Mutations in a minibinder against a Bacillaceae ankyrin repeat protein

The site on this ankyrin repeat domain-containing protein from Bacillaceae posed a mixed chemical problem: carboxylates, which are costly to remove from water, lay among aromatic rings, which favor burial. An 80-residue helical minibinder had to accommodate both. All structures and binding effects described here were computed, not measured.

Target sequence: MDYLKLLRAENVSGLDEYLETHDVNEEINEQSLLYWAVYENNFAFTQRLIHHGVNINKKDKLGRTALHIACYFGFYDIAELLLQHHAIADDTCFERASKGWDGHYQSEVIDLLREYVQ

Starting binder: MESERERAAREAKERFREYMAYLRRQRRELRASGKVPIEVIREIFSAAERQAARALAQLLGGPGASPYADLFGLDPELLQ

Predicted complex (target, then binder):
């Protein structure tokens, strides 16, 4: 069973089955399952991985967390979900949101991050 | 001077960003209204954003392994 195929098909029940035989914290193509769910802007998969106990603050080889990715792309609902589940809002989150994808300032995510820095 | 293809790509990205900003404003207003459960709002707008990204990726260069990888011109394996 191929996680990336499940993700693109948005097959949440297939994800539950996949996780019966796979570590929720495993990596595919050197990136976590959580990274891929966030990268695809897939709220349902992100929420499900959190419910299965994924390490929400896991860093990849470049020191990036899932929240950094959500900030870079301006994925507000995913960023909010991650923050509600104790993702760390650090200076890199603000940097990624300020100079995000294609150079764009992600103002809504910046405002959200400010609520969680305190 | 940018080529016709480069201009079309830039304009398509600009329209995509405008549409995404529109969707995000509509989501915020709908959440503030209290008329729709938050989980329904998240489902609708997340799906709309993914669909728009897939449509833009198809316009810019054809099918890809990920809507956002094709859209951003980045291979997911190169984003490490």
């Amino acid at each position: 069973m191929d996680y990336l195929k499940l993700l693109r098909a948005e097959n949440v029940s297939g994800l539950d089955e996949y996780l019966e035989t796979h570590d929720v914290n495993e990596e595919i193509n050197e990136q976590s399952l959580l990274y891929w769910a966030v990268y695809e802007n897939n709220f349902a998969f992100t929420q499900r991985l959190i419910h299965h106990g994924v390490n929400i603050n896991k860093k990849d080889k470049l020191g990036r967390t899932a929240l950094h990715i959500a900030c870079y792309f301006g994925f507000y609902d995913i960023a909010e979900l991650l923050l509600q589940h104790h993702a760390i809002a650090d200076d890199t989150c603000f940097e990624r949101a300020s100079k995000g994808w294609d150079g764009h300032y992600q103002s809504e995510v910046i405002d959200l991050l400010r609520e969680y820095v305190q | 001077m940018e080529s016709e293809r480069e201009r079309a790509a830039r304009e398509a990205k600009e329209r995509f960003r405008e549409y995404m900003a529109y969707l995000r404003r509509q989501r915020r207003e709908l959440r503030a209204s209290g008329k729709v459960p938050i989980e329904v709002i998240r489902e609708i707008f997340s799906a709309a954003e993914r669909q728009a990204a897939r449509a833009l990726a198809q316009l810019l260069g054809g099918p890809g392994a990920s809507p956002y990888a094709d859209l951003f011109g980045l291979d997911p394996e190169l984003l490490q």

Each trial mutated the incumbent, the best binder up to that point, and was compared with it.

Trial 1. Were histidine in place of Arg50 and valine in place of Ala69 adopted, the target was predicted to be held more weakly. Arg50, on helix 2, had formed a salt bridge with target Glu10 and hydrogen-bonded to the backbone of target Asn41; Ala69, on helix 3, had rested on target Tyr39. The variant could not be placed reliably.

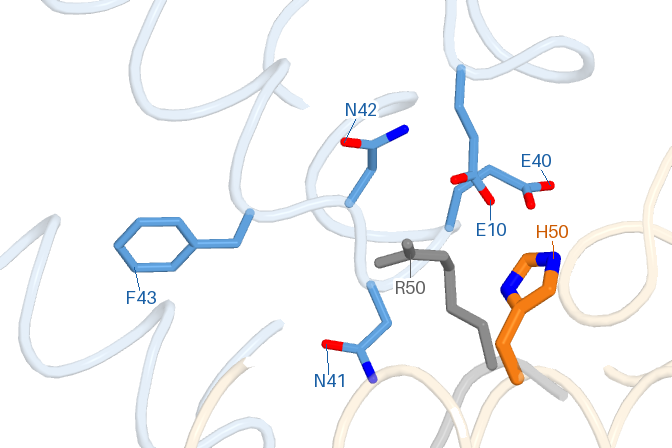
Histidine (orange) in place of binder Arg50 (gray), with target Glu10 and Asn41 (blue). In every panel, a dashed line is a polar contact in that particular model; some don't hold up in repeat predictions, and the text doesn't count them.

Trial 2. All told, aspartate in place of Glu39, tryptophan in place of Tyr68 and serine in place of Ala69 strengthened predicted binding, and all were kept. Previously unengaged, position 39 on helix 2 now packed against target Phe43 and hydrogen-bonded to target Gln47. The larger ring at 68 traded target Asn41 for Phe73, while Ser69 left target Tyr39. The added packing may have outweighed the lost hydrogen bonds.

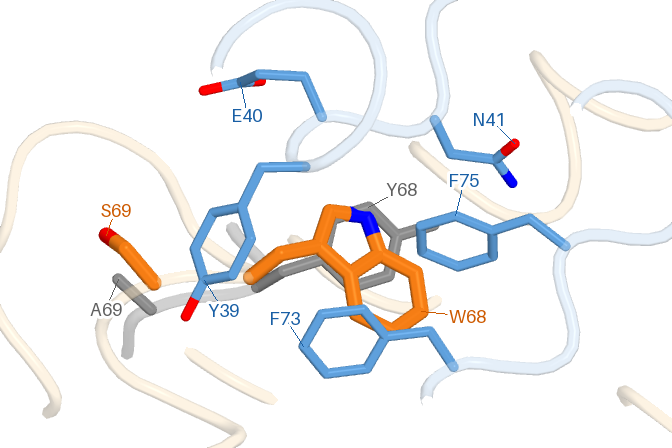
Tryptophan in place of binder Tyr68 and serine in place of Ala69, with target Tyr39 and Phe73.

Trial 3. The variant with aspartate in place of Arg31, leucine in place of Glu43 and alanine in place of Arg50 was predicted to bind far worse. No dependable complex emerged. Arg31, on helix 1, had paired with target Asp77 and Glu80, which aspartate would likely repel, and alanine could not supply Arg50's salt bridge.

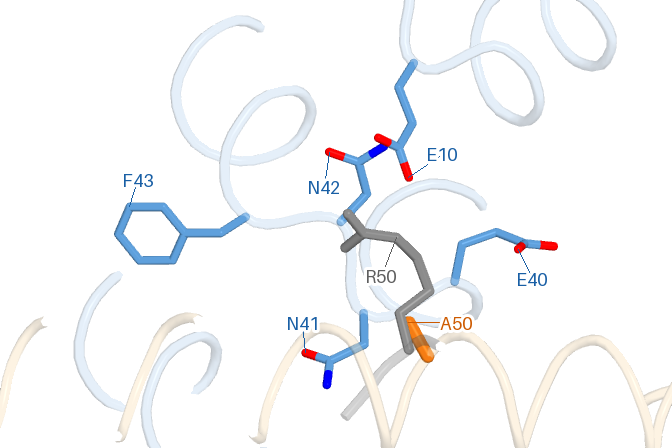
Alanine in place of binder Arg50, with target Glu10 and Asn41.

Trial 4. The computed verdict on leucine in place of Asp39, phenylalanine in place of Ser46 and lysine in place of Ala65 was greatly worsened binding. The new contacts were unresolved. Leucine could not hydrogen-bond to target Gln47, and phenylalanine perhaps crowded target Asn41 and Phe43, which Ser46 had only grazed.

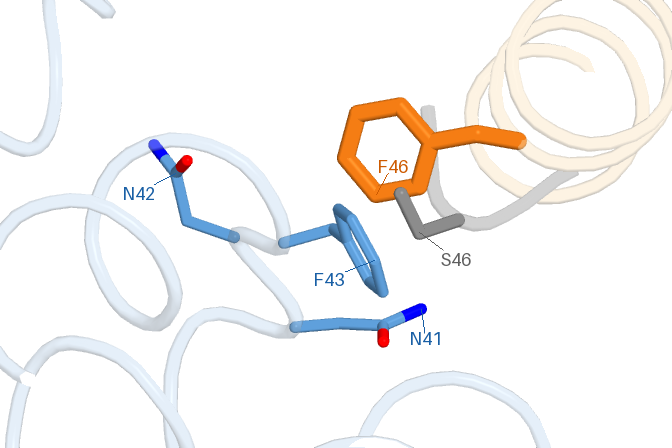
Phenylalanine in place of binder Ser46, with target Asn41 and Phe43.

Trial 5. The variant with glutamine in place of Arg54, alanine in place of Ser66 and aspartate in place of Pro67 was expected to bind much less tightly than the incumbent. Its placement was uncertain. Arg54, on helix 2, had bridged target Glu10 and Glu40; removing that charge while adding an acid near Glu40 plausibly turned attraction into repulsion.

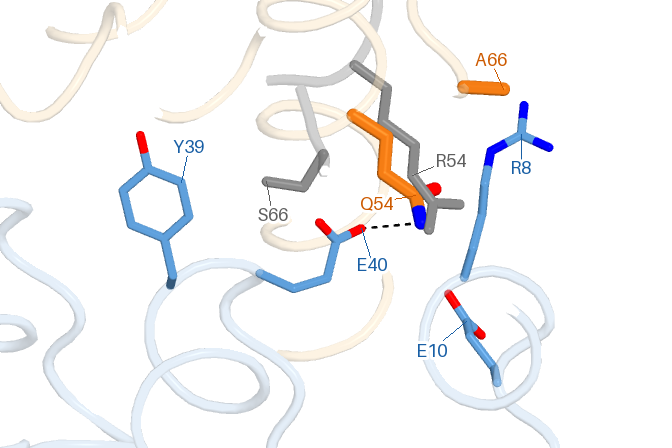
Glutamine in place of binder Arg54 and alanine in place of Ser66, with target Glu10 and Glu40.

Trial 6. With lysine in place of Arg42, phenylalanine in place of Ser46 and histidine in place of Ser66, modelled binding came out far weaker. Arg42, on helix 2, had lain against target Phe43 and Asp77, paired with Glu80 and hydrogen-bonded to Gln84. Lysine retained the charge without the broad guanidinium group, but no trustworthy structure showed whether that mattered.

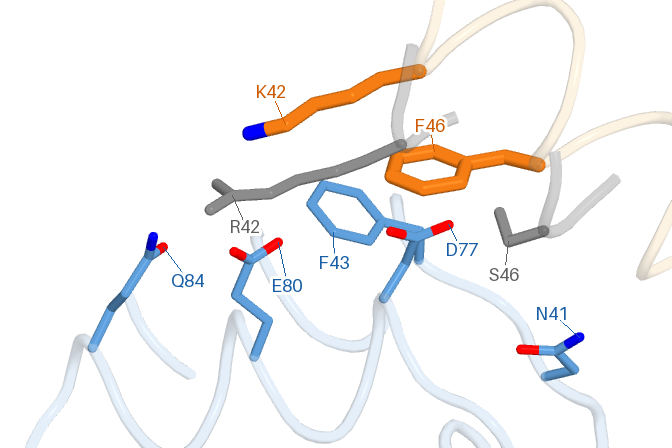
Lysine in place of binder Arg42 and phenylalanine in place of Ser46, with target Phe43 and Glu80.

Trial 7. Were histidine in place of Arg17 and glutamine in place of Trp68 adopted, the target was predicted to be held more tightly. Both were carried forward. On helix 1, His17 exchanged a salt bridge with target Asp102 for a hydrogen bond and nestled against target Trp101 and His104. Gln68 gave up tryptophan's wider packing but stayed on target Tyr39, adding a backbone hydrogen bond. A ring at 68 thus seemed dispensable.

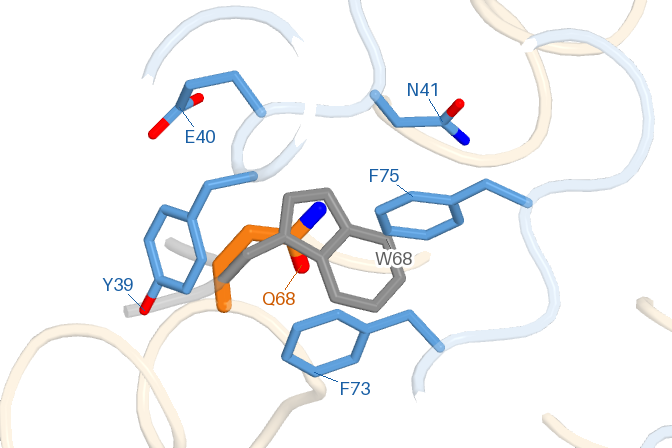
Glutamine in place of binder Trp68, with target Tyr39, Phe73 and Phe75.

Trial 8. All told, leucine in place of Arg54 and methionine in place of Phe72 sharply weakened predicted binding. Phe72, on helix 3, had contacted target Trp36 and Tyr39. Losing Arg54's bridges to target Glu10 and Glu40 was a plausible cause, although the variant's geometry remained undefined.

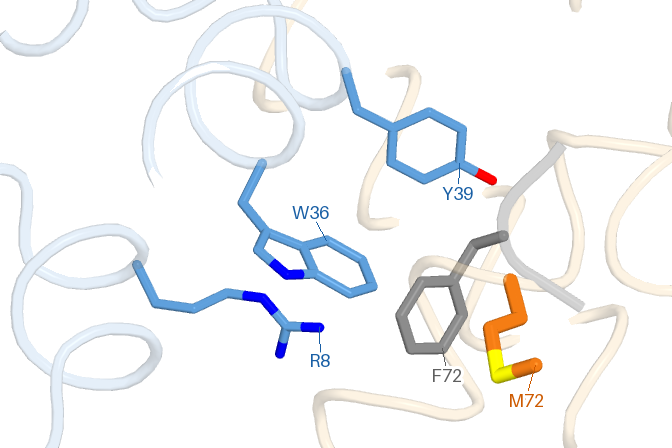
Methionine in place of binder Phe72, with target Trp36 and Tyr39.

Trial 9. The variant with glutamine in place of Arg28, phenylalanine in place of Glu77 and isoleucine in place of Leu78 bound far worse in the prediction. It found no convincing fit. Neutral glutamine could not reproduce the salt bridge from helix 1 to target Glu108, and the loop mutations may have disturbed Leu78's packing against target Arg64.

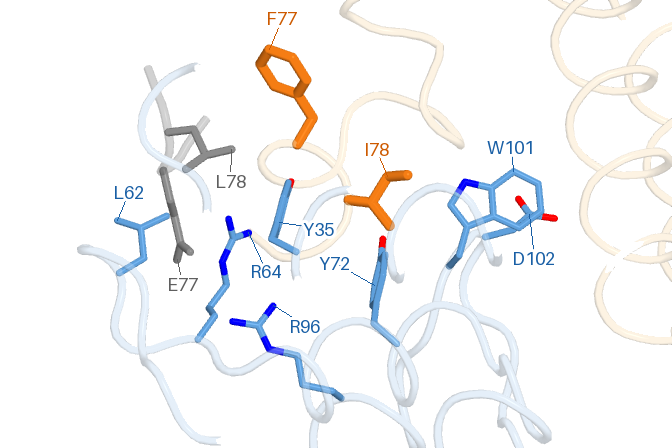
Isoleucine in place of binder Leu78 and phenylalanine in place of Glu77, overlaid on the earlier pose, with target Arg64.

Trial 10. The computed verdict on histidine in place of Asp39, alanine in place of Ser66 and valine in place of Ser69 was much poorer binding. Only Asp39 had made steady contacts, with target Phe43 and Gln47. Their loss was one possibility and valine's branching another; the model was too uncertain to decide.

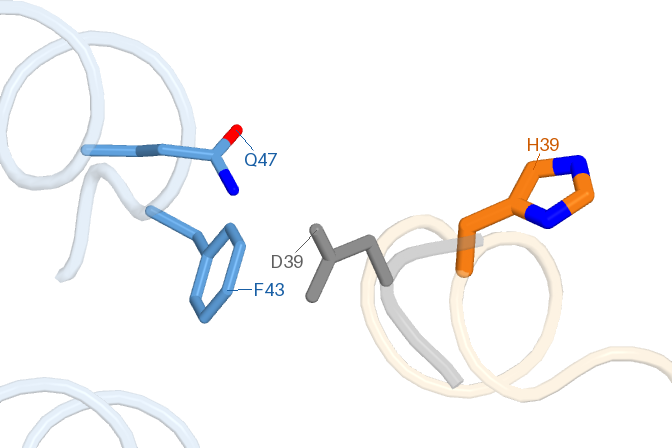
Histidine in place of binder Asp39, with target Phe43 and Gln47.

Trial 11. The variant with tyrosine in place of Arg28 and lysine in place of Arg42 was expected to bind far less tightly. These arginines had paired with target Glu108 and Glu80, respectively. Tyrosine removed one charge and lysine reshaped the other, perhaps explaining why no reliable arrangement appeared.

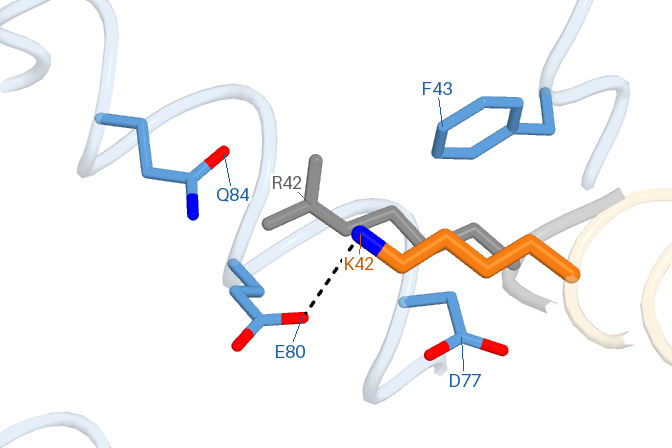
Lysine in place of binder Arg42, with target Asp77, Glu80 and Gln84.

Trial 12. With tyrosine in place of Phe16, serine in place of Arg42 and glutamate in place of Phe72, modelled binding came out stronger, and the variant became the incumbent. Tyr16 preserved ring packing against target Trp101. Ser42 surrendered target Glu80 and Gln84 but stayed against Phe43 and gained a hydrogen bond to Asp77. Glu72 left target Trp36 and Tyr39. Neither Arg42 nor Phe72 therefore appeared essential.

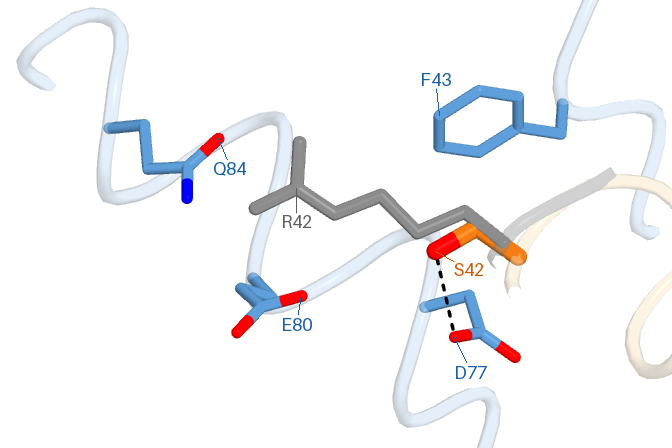
Serine in place of binder Arg42, with target Phe43 and Asp77.

Trial 13. Were glycine in place of Glu43 and lysine in place of Arg50 adopted, the target was predicted to be held far more weakly. Lys50 paired with target Glu40, abandoning Glu10 and the Asn41 backbone. Binder Arg54 also lost target Glu10, and binder Lys13 lost target Asp102. Charge alone seemed insufficient at 50, though glycine might also have loosened helix 2.

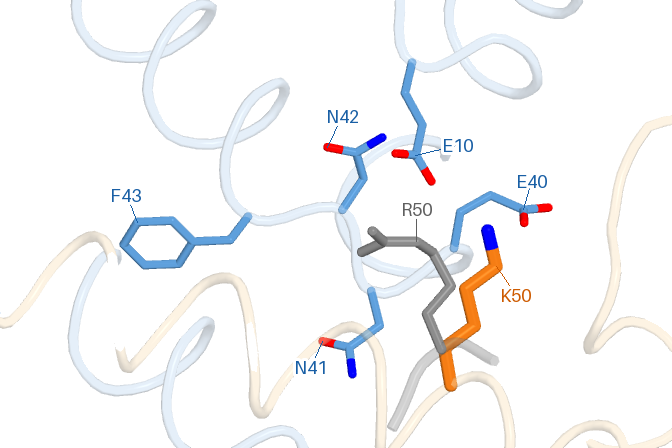
Lysine in place of binder Arg50, with target Glu10, Glu40 and Asn41.

Trial 14. All told, arginine in place of binder Ala8 and isoleucine in place of Phe45 strengthened predicted binding, and both were retained. Before and after, position 8 had no lasting contact and position 45 merely brushed target Asp77. Binder Leu71 gained packing against target Ile69, but the mutated residues' own contacts did not explain the improvement.

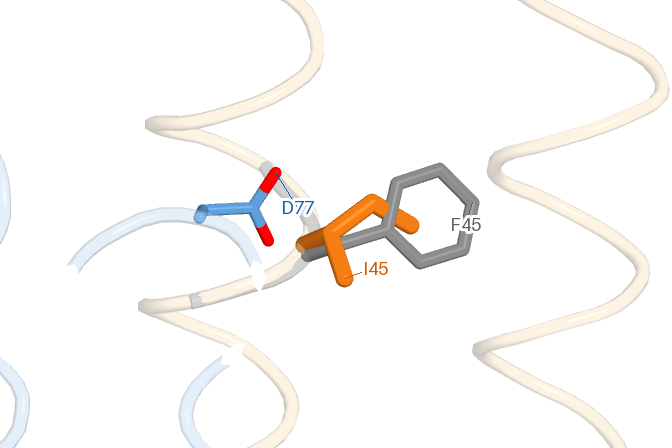
Isoleucine in place of binder Phe45, with target Asp77.

Trial 15. The variant with tyrosine in place of Arg27, proline in place of Glu43 and threonine in place of Ser69 was predicted to bind far worse. Its orientation was unsettled. Arg27 had lain against target Tyr76 while bridging Asp77 and Glu108, a pairing unavailable to tyrosine. Proline may also have distorted helix 2.

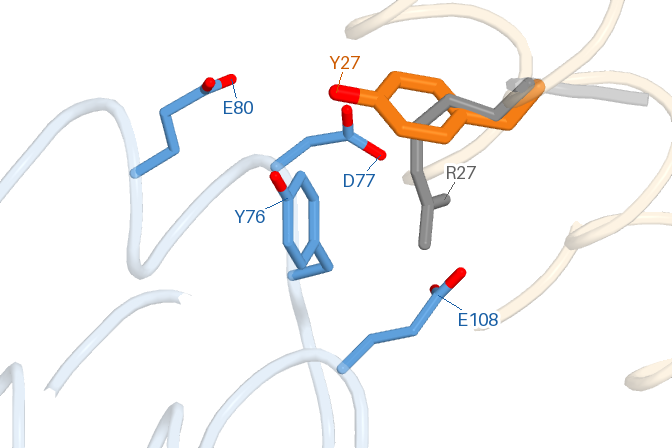
Tyrosine in place of binder Arg27, overlaid on the earlier pose, with target Tyr76, Asp77 and Glu108.

Trial 16. The computed verdict on valine in place of Lys13 and tyrosine in place of Ser42 was severely worsened binding. No clear interface emerged. Valine may have fallen short of target Trp101, which lysine had reached, and tyrosine may have crowded target Phe43 and Asp77.

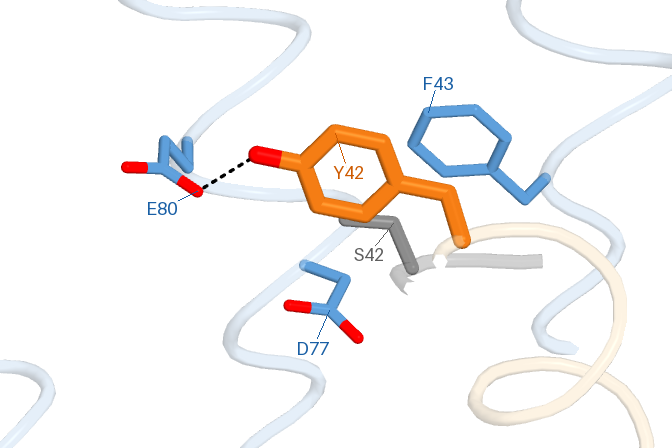
Tyrosine in place of binder Ser42, with target Phe43 and Asp77.

Trial 17. The variant with glycine in place of Ser46 and threonine in place of Arg50 was expected to bind much less tightly. It could not be positioned with confidence. Ser46 had made only glancing contact, whereas threonine presumably lacked the reach and charge to engage target Glu10 and Asn41 as Arg50 had.

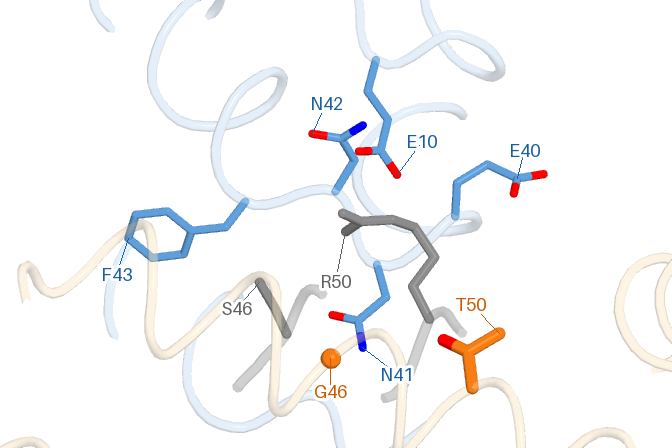
Threonine in place of binder Arg50 and glycine in place of Ser46, with target Glu10 and Asn41.

Trial 18. With phenylalanine in place of Lys13, alanine in place of Ser69 and arginine in place of Asp75, modelled binding came out about equal, and the incumbent stayed. Phe13 still met target Trp101, Ala69 kept a backbone hydrogen bond to target Tyr39, and loop residue Arg75 newly bonded to the Trp101 backbone. The binder shifted, with gains apparently offset by losses such as Arg54's bridge to target Glu40.

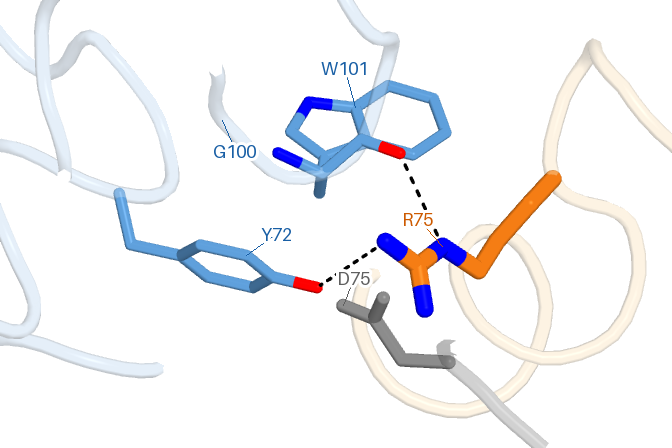
Arginine in place of binder Asp75, the old binder overlaid on the new pose, with target Gly100 and Trp101.

Trial 19. Were arginine in place of His17, glutamate in place of Asp39 and histidine in place of Ser42 adopted, the target was predicted to be held far more weakly. No credible complex resulted. The reversions may have cost His17's fit against target Trp101 and Asp39's bond to target Gln47, while histidine perhaps fitted poorly beside target Asp77.

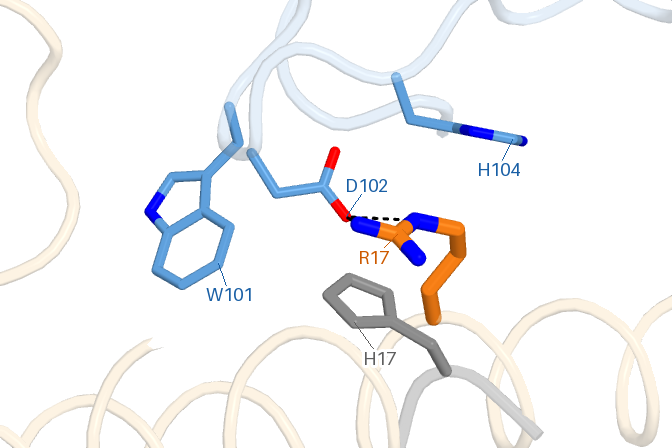
Arginine in place of binder His17, with target Trp101, Asp102 and His104.

The best design came from trial 14 and accumulated Arg8, Tyr16, His17, Asp39, Ser42, Ile45, Gln68, Ser69 and Glu72. It was predicted to bind far better than the start, through a confidently modelled interface.

Final binder: MESERERRAREAKERYHEYMAYLRRQRRELRASGKVPIDVISEIISAAERQAARALAQLLGGPGASPQSDLEGLDPELLQ

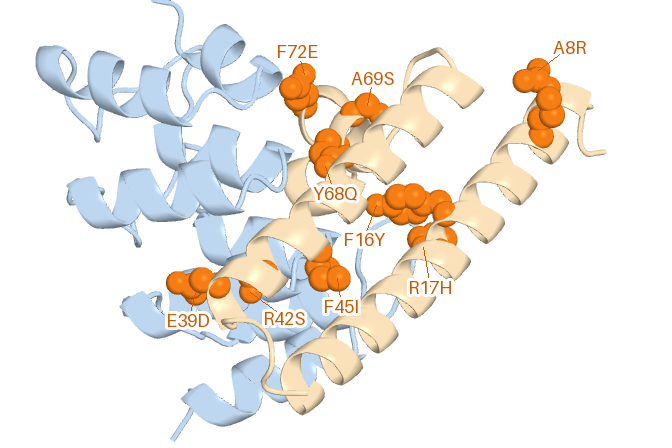
The final complex, with the target pale blue, the binder pale orange and side chains differing from the start as orange spheres.

Because mutations always came in groups, preferences at single positions remained inferences. The predictions favored binder arginines facing the target's acids: 27, 28 and 31 toward Asp77, Glu80 and Glu108, and 50 and 54 toward Glu10 and Glu40. Around target Trp101, they favored a long or aromatic side chain at binder position 13, a ring at 16 and histidine at 17. Beside target Phe43, they favored short hydrogen-bonding residues, Asp39 and Ser42. Helix 3 covered target Tyr39 and Phe73 with nonpolar Pro67 and Leu71, aided by backbone hydrogen bonds from Gln68 and a small residue at 69. The predictions disfavored variants that replaced those arginines, even with lysine at 50, or that put rings at 42 or 46, beta-branched residues at 69, or glycine or proline in helix 2.